Tuning an antibody Fv against acyl carrier protein

The starting design is an antibody Fv set against acyl carrier protein, the small acidic protein that holds growing fatty acid chains during their synthesis.

Target: MLEQIKKMVADNLGVEESKITENASFKDDLGADSLDLFELTMALEDEYGIEIPSEDLEKIVTVGDVVEYVNAHKE

Starting design: VH: EVQLVESGGGLVQPKGSLKLSCAASGFTFSDYLMNWVRQAPGKGLEWVARINRAKFGSATYYADSVKDRFTISRDDSQSMLYLQMNNLKTEDTAMYYCVRQNVMRYGRGVVSYLEYWGQGTLVTVSA VL: DIQMTQSTSSLSASLGDRVTISCRASQDISNYLNWYQQKPDGTVKVLIYYTSRLQSGVPSRFSGSGSGTDYSLTISNLEQEDIATYFCQQSKKRSGTFGGGTKLEIK

Backbone model:
């Protein structure tokens, strides 16, 4: 799961996969703006068949936060 | 000045096809999420489709009512948004609006709204 | 999807009045609620986003409030140019469903 999410992050943010660690911050380490994060979450919803409400984006700061969110919400 | 000009509407028979266009100007088109929103005569607004930026593969999203029948696409070199409508039904009769979406941070969260709207193009599906 | 209900479809008021338009969501939308104005000629613009935030260029006589499932748009000191249909839209889920609209007329 972590490796699949890293690949999605790399593809969606246009960053090298080697720069992506579990503790990497989307804003501070990967240079993502709010539109980048919004688009990434739509890709995650499609891939994992989950819903990520706008309010839950507040909880998603790092790549690790995405992994935790997906694990908590997939069936 | 931001401008969105829809075209391609008209009269079409059920099960027919039609392609809508939206010409955008006054902003960097490739930087924005774009949407189609429709309004049936005398009815409210219904979101139809969204397309993401090409930077992220131009992923597309559809309302259930149009899924597998409509295809949203964009040509960033021409600043054009499209909606290919296939297998049209009478309930698809509506004014179709081209809409630029705004997404921004608010505190730690992200808010989104439909910021600029075109004037619309009318699609009539009638036997 | 989240259903948005504007129980009043048509409303008449006098110039200078204070008008309140209601919007109810079928589930909690956590203040992810936008308001749009559609003029009689069909032009649409956003007035308020995130329940209470005024879009740039919108007169301060427009305000929004609410929480949970219940939201409202208030127009103070009603003016002639406020003749329009007003729609709420939830933005908690990306499908972005709209209310049915409230048509405002000046009597």
């Amino acid at each position: 799961m972590l490796e699949q999410i890293k690949k999605m992050v790399a593809d969606n943010l246009g960053v090298e996969e080697s720069k992506i660690t579990e503790n990497a911050s989307f804003k501070d380490d990967l240079g993502a703006d709010s539109l980048d994060l919004f688009e990434l979450t739509m890709a995650l919803e499609d891939e994992y068949g989950i819903e990520i409400p706008s309010e839950d984006l507040e909880k998603i700061v790092t790549v690790g936060d995405v992994v935790e969110y997906v694990n908590a919400h997939k069936e | 000045e931001v401008q969105l000009v829809e075209s391609g509407g008209g009269l079409v028979q059920p099960k027919g096809s039609l392609k809508l266009s939206c010409a955008a100007s006054g902003f960097t088109f490739s930087d924005y999420l774009m949407n189609w929103v429709r309004q049936a005569p005398g009815k409210g607004l219904e979101w139809v489709a969204r397309i993401n930026r090409a930077k992220f593969g131009s992923a597309t999203y559809y309302a259930d009512s149009v899924k597998d029948r409509f295809t949203i696409s964009r040509d960033d070199s021409q600043s054009m948004l499209y909606l290919q409508m296939n297998n049209l039904k009478t309930e698809d009769t509506a004014m179709y609006y081209c809409v630029r979406q705004n997404v921004m941070r608010y505190g730690r969260g992200v808010v989104s709204y439909l910021e600029y709207w075109g004037q619309g193009t009318l699609v009539t599906v009638s036997a | 999807d989240i259903q948005m209900t504007q129980s009043t479809s048509s409303l008449s008021a006098s110039l200078g009045d204070r008008v309140t338009i209601s919007c109810r969501a079928s589930q909690d939308i956590s203040n992810y609620l936008n308001w749009y104005q559609q003029k009689p000629d069909g032009t649409v613009k956003v007035l308020i986003y995130y329940t209470s935030r005024l879009q740039s260029g919108v007169p301060s006589r427009f305000s929004g409030s609410g929480s949970g499932t219940d939201y409202s748009l208030t127009i103070s000191n009603l003016e002639q140019e406020d003749i329009a249909t007003y729609f709420c839209q939830q933005s908690k889920k990306r499908s972005g469903t709209f209310g049915g609209g409230t048509k405002l007329e000046i009597k």

All structures and changes in binding described here come from computation, not experiment. Residues are numbered sequentially along each chain, without an antibody numbering scheme.

The heavy chain covers a target helix that mixes hydrophobic residues (Leu35, Phe38, Met42) with acids (Asp36, Glu39). Heavy-chain Leu33 and Val103 lie against the hydrophobic part, while heavy-chain Arg53 and Lys55 form salt bridges with the acids. The light chain mostly meets the neighbouring target stretch, Glu51 to Glu58. Each candidate makes one swap in the template, meaning the best design so far.

1. Light-chain K92T is predicted to bind more weakly. In the template, this CDR-L3 lysine rests on target Pro53, hydrogen-bonds through its backbone to Ser54 and pairs with Glu55. Threonine cannot keep that salt bridge, but the candidate has no reliable pose, so the cause remains open.

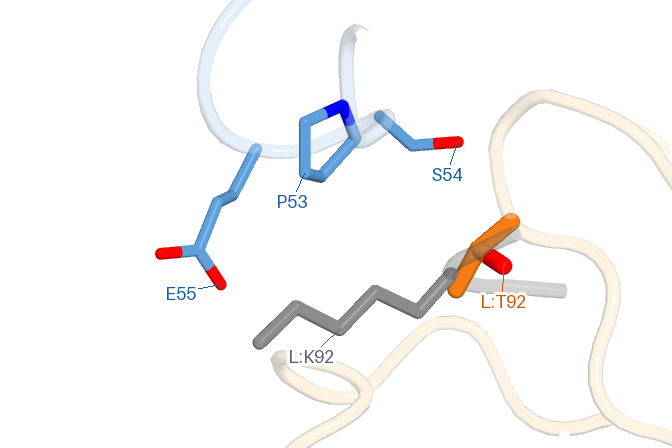
Light-chain K92T is overlaid on the template's pose near target Pro53, Ser54 and Glu55, with the old side chain gray, the new one orange and target residues blue. Here and below, any dashes link polar atoms that lie close in one sampled model; the discussion ignores those that don't recur across predictions.

2. Heavy-chain F56I leaves predicted affinity about the same. Phe56, in CDR-H2, touches target Asn12, Leu13, Asp36 and Glu39, whereas isoleucine contacts Asp11, Asn12 and Leu13. A close approach between light-chain Asp28 and target Glu55, both negative, also disappears. These changes may offset one another, and the template keeps phenylalanine.

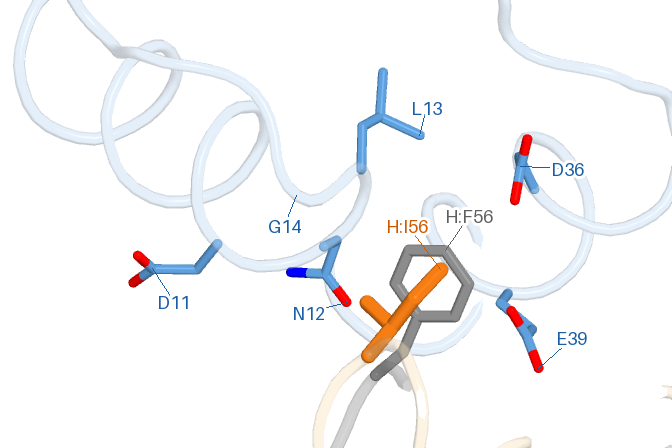
Heavy-chain F56I is shown with target Asp11, Asn12, Leu13, Asp36 and Glu39.

3. Heavy-chain M104Q comes out level with the template in silico and is not kept. Both side chains only graze target Ser34 from CDR-H3, which probably explains why added polarity matters so little.

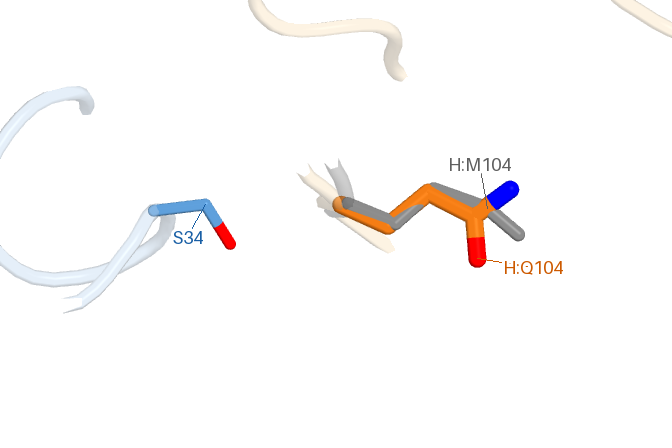
Heavy-chain M104Q is shown beside target Ser34.

4. With light-chain R94V, the modelled interaction gets weaker. Arg94 lies against target Phe38 and Met42, forms a salt bridge with Glu45, and hydrogen-bonds to Thr41 and the Ile52 backbone. The candidate's placement is uncertain, but a short nonpolar side chain cannot supply those polar bonds, a likely reason for the loss.

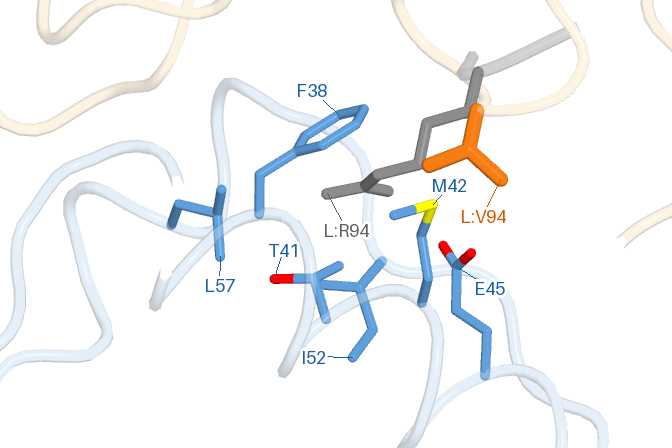
Light-chain R94V appears among target Phe38, Thr41, Met42, Glu45 and Ile52.

5. Heavy-chain F56L underperforms in silico. No dependable structure shows what replaces the ring's contacts with target Asn12, Leu13, Asp36 and Glu39. Since isoleucine is tolerated and its isomer leucine is not, shape may matter here beyond hydrophobicity alone.

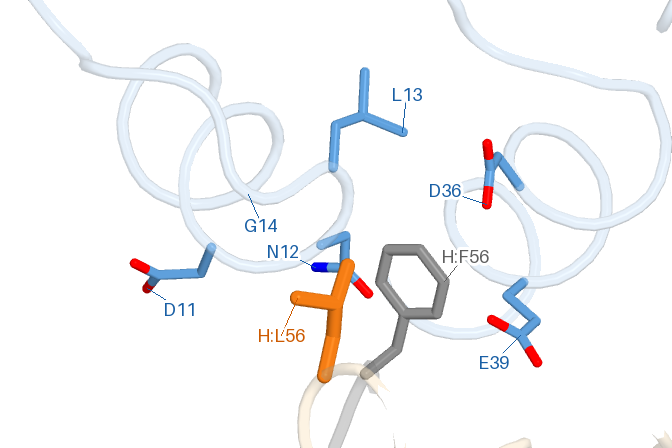
Heavy-chain F56L is drawn with target Asn12, Leu13, Asp36 and Glu39.

6. Heavy-chain L33T decreases predicted affinity. From CDR-H1, Leu33 nestles against target Leu35, Phe38 and Glu39. Threonine is shorter and partly polar, so it plausibly covers this patch less well, although its own contacts cannot be assigned with confidence.

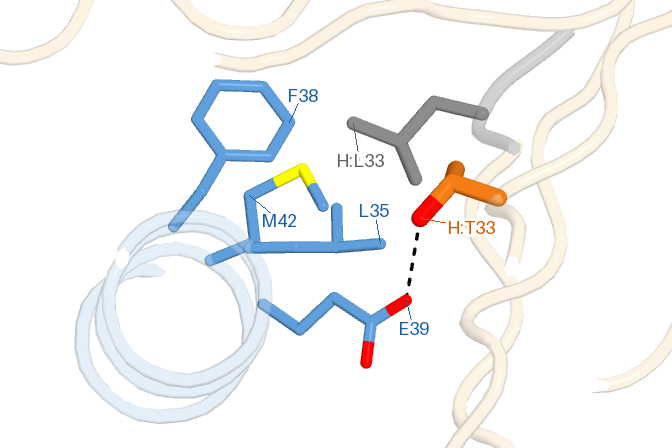
Heavy-chain L33T faces target Leu35, Phe38, Glu39 and Met42.

7. Heavy-chain F56Y is inferior by the score. Tyrosine adds a hydroxyl to the ring that sits among target Asn12, Leu13, Asp36 and Glu39. That group may be hard to fit or costly to bury, but the pose is too uncertain to tell.

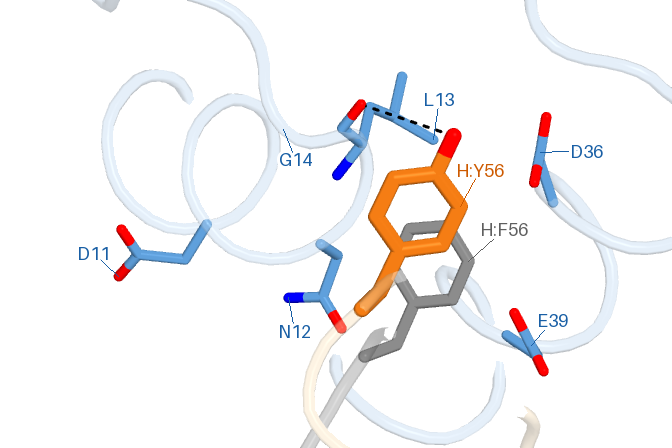
Heavy-chain F56Y is seen with target Asn12, Leu13, Asp36 and Glu39.

8. Heavy-chain L33S is predicted to bind more weakly. Serine offers even less nonpolar surface than threonine to target Leu35 and Phe38, and again no trustworthy pose emerges. Together, the two swaps suggest that this position needs leucine's hydrophobic bulk.

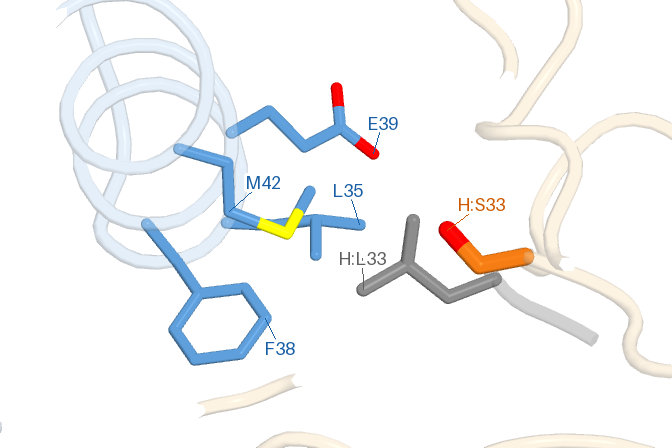
Heavy-chain L33S is shown with target Leu35, Phe38, Glu39 and Met42.

9. Heavy-chain V110P weakens the modelled interaction, so the template is still the starting design. Val110 touches target Leu57. Proline restricts the backbone and removes an amide hydrogen, which could reshape CDR-H3, though no reliable model confirms this.

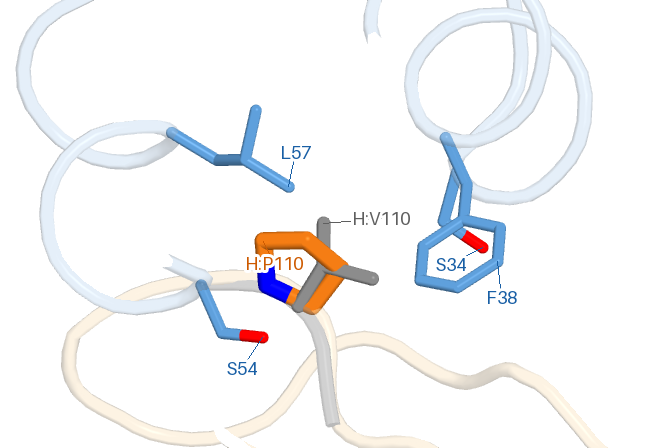
Heavy-chain V110P is overlaid on the template's pose near target Ser34, Phe38, Ser54 and Leu57.

10. Heavy-chain N52S is predicted to bind more tightly and joins the template. Asn52 in CDR-H2 merely rests against target Glu39, whereas serine hydrogen-bonds to it. New packing also appears: heavy-chain Leu33 with target Met42, heavy-chain Phe56 with target Leu40, and light-chain Arg94 with target Glu45. The smaller side chain may let the surfaces settle closer while its hydroxyl satisfies the carboxylate.

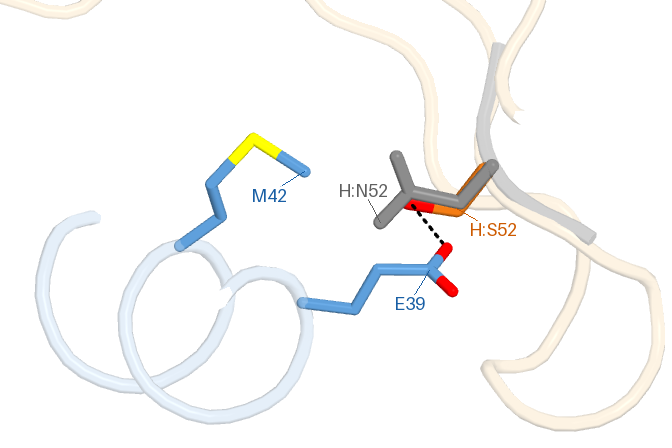
Heavy-chain N52S is drawn beside target Glu39 and Met42.

11. Heavy-chain V103T underperforms the new template in silico. Threonine has nearly valine's shape and keeps its contacts with target Leu35 and Phe38, but heavy-chain Leu33 loses touch with target Met42. Putting a hydroxyl in place of a methyl group against hydrophobic residues is probably unfavourable even when the fit is similar.

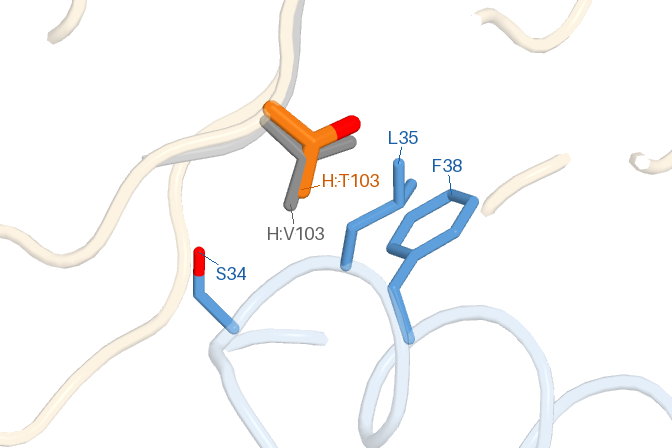
Heavy-chain V103T appears with target Ser34, Leu35 and Phe38.

12. With heavy-chain V103M, predicted affinity decreases sharply. Methionine is still hydrophobic, but it is longer and more flexible than the valine lying against target Leu35 and Phe38. The candidate cannot be placed reliably, so crowding is only a plausible explanation. Valine stays.

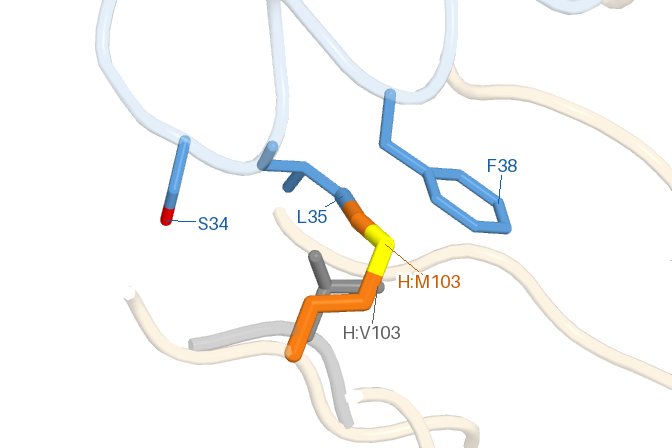
Heavy-chain V103M is shown with target Ser34, Leu35 and Phe38.

13. Light-chain K92T, now on the template carrying heavy-chain Ser52, is far superior by the score and is kept. Threonine gives up lysine's contact with target Pro53 and trades the Glu55 salt bridge for a hydrogen bond. It retains both backbone bonds to target Ser54 and adds a side-chain bond to that residue's backbone. Elsewhere, heavy-chain Gln101 and Val103 gain contacts with target Phe38 and Ser34, respectively. Light-chain Tyr32 gains a hydrogen bond to target Glu58, while light-chain Ser30 loses one to Glu55. The same swap underperforms in candidate 1, and only heavy-chain N52S separates the two sequences. Perhaps that change seats the Fv so that a short hydroxyl can reach its partners.

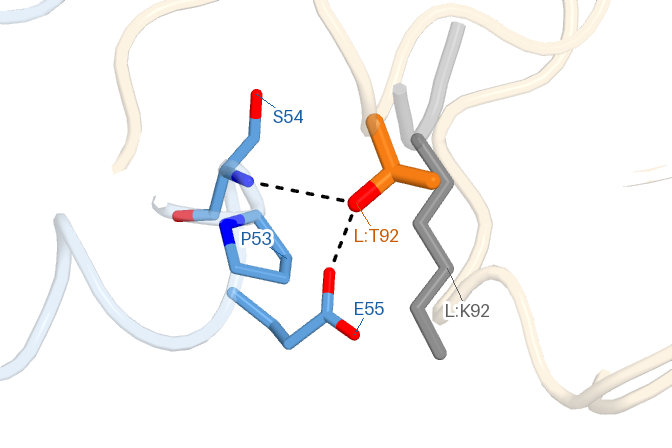
Light-chain K92T is drawn with target Pro53, Ser54 and Glu55.

14. Heavy-chain R105E makes the modelled interaction much stronger and is carried forward. Arg105 in CDR-H3 sits near target Lys27, placing two positive charges together. Glutamate forms a salt bridge with that lysine, and its backbone hydrogen-bonds to target Ser34. Turning repulsion into attraction is the likely benefit: even on an acidic target, a particular spot can call for an acid.

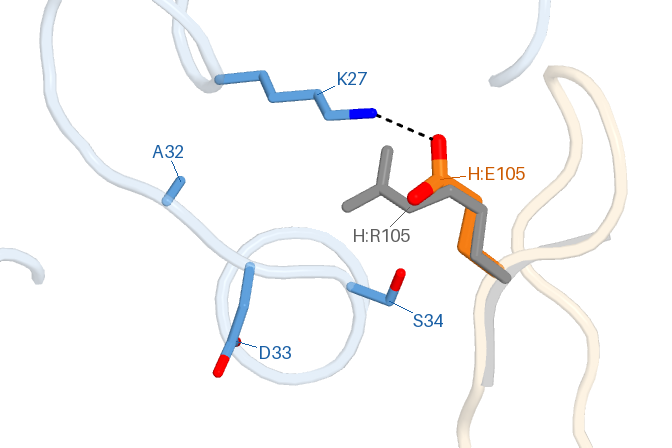
Heavy-chain R105E is seen near target Lys27, Ala32, Asp33 and Ser34.

15. Light-chain Y32S is predicted to bind more weakly. Tyr32 in CDR-L1 spreads across target Ser54, Glu55 and Glu58 and hydrogen-bonds to Glu58, whereas serine only bonds to Ser54. Light-chain Arg94 gains contacts with target Met42, Glu45 and Asp46. However, the two heavy-chain contacts gained in candidate 13 vanish, as does a backbone bond from light-chain Thr92 to target Ser54. The broad ring may therefore help position the wider interface.

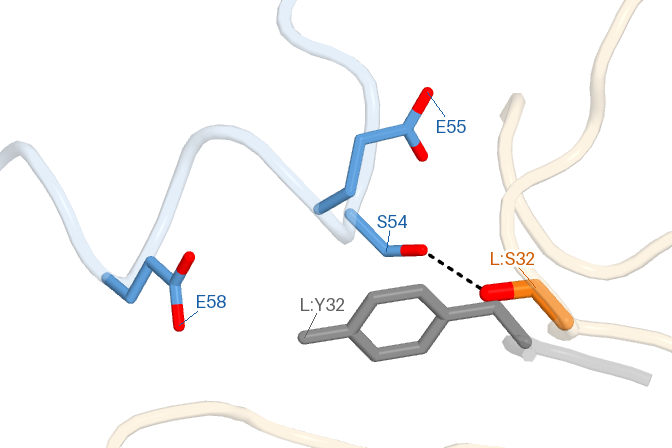
Light-chain Y32S is shown with target Ser54, Glu55 and Glu58.

16. Light-chain K93Q leaves the modelled interaction essentially unchanged. Lysine's packing and salt bridge with target Glu51 give way to a hydrogen bond, and heavy-chain Phe56 picks up a contact with target Leu13. A neutral polar partner seems sufficient here, but the template retains lysine.

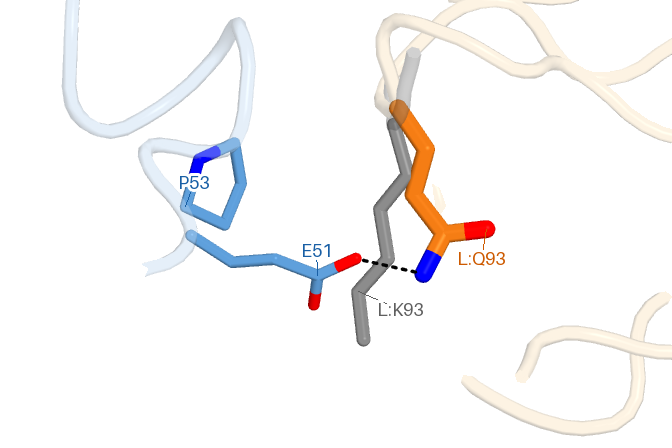
Light-chain K93Q appears beside target Glu51 and Pro53.

17. Heavy-chain M104I roughly ties with the template by the score and is not adopted. Isoleucine, like methionine, only brushes target Ser34, consistent with a side chain that contributes little to the interface.

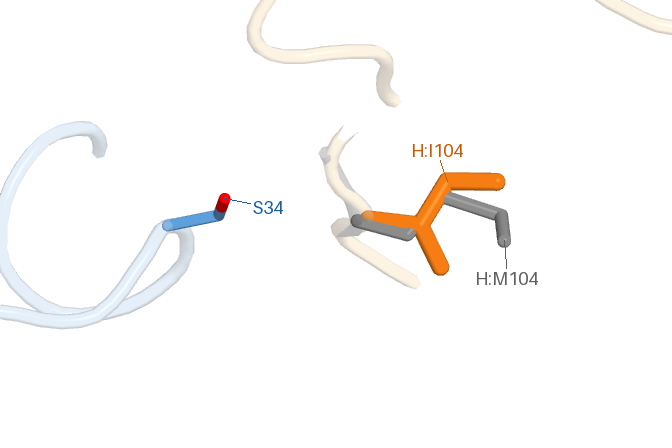
Heavy-chain M104I is drawn next to target Ser34.

The best design is candidate 14, which combines heavy-chain N52S+R105E with light-chain K92T. It is predicted to bind far more tightly than the starting design, and its interface is modelled with confidence.

Final design: VH: EVQLVESGGGLVQPKGSLKLSCAASGFTFSDYLMNWVRQAPGKGLEWVARISRAKFGSATYYADSVKDRFTISRDDSQSMLYLQMNNLKTEDTAMYYCVRQNVMEYGRGVVSYLEYWGQGTLVTVSA VL: DIQMTQSTSSLSASLGDRVTISCRASQDISNYLNWYQQKPDGTVKVLIYYTSRLQSGVPSRFSGSGSGTDYSLTISNLEQEDIATYFCQQSTKRSGTFGGGTKLEIK

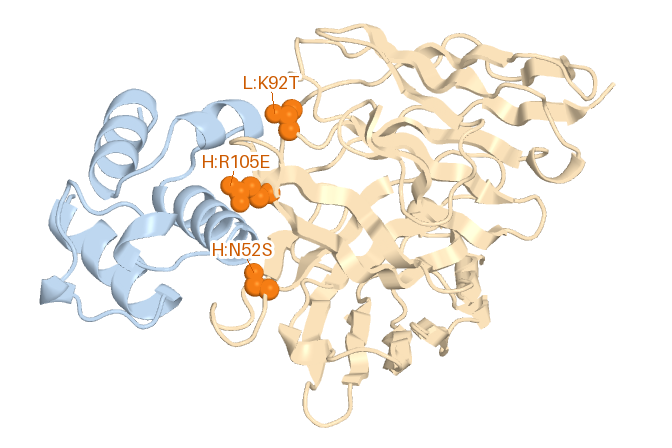
The final complex shows the target in pale blue and the binder in pale orange, with side chains that differ from the start as orange spheres.

The predictions favor well-fitted hydrophobic side chains over target Leu35, Phe38 and Met42, especially leucine at heavy-chain 33 and compact valine at heavy-chain 103. Around that patch, they favor polar groups matched to local partners: heavy-chain Ser52 for target Glu39, heavy-chain Glu105 for target Lys27, and the long light-chain Arg94 for target Glu45. Target Ser54 to Glu58 suits the ring of light-chain Tyr32 and, with heavy-chain Ser52 present, the short hydroxyl of light-chain Thr92. Heavy-chain 56 accepts phenylalanine or isoleucine, while heavy-chain 104 and light-chain 93 tolerate the swaps tried.

In the heavy chain, the predictions disfavor small polar residues at 33, leucine or tyrosine at 56, added polarity or length at 103, positive charge at 105 and proline at 110. In the light chain, they disfavor replacing Tyr32 or Arg94 with a short side chain that cannot span the same contacts.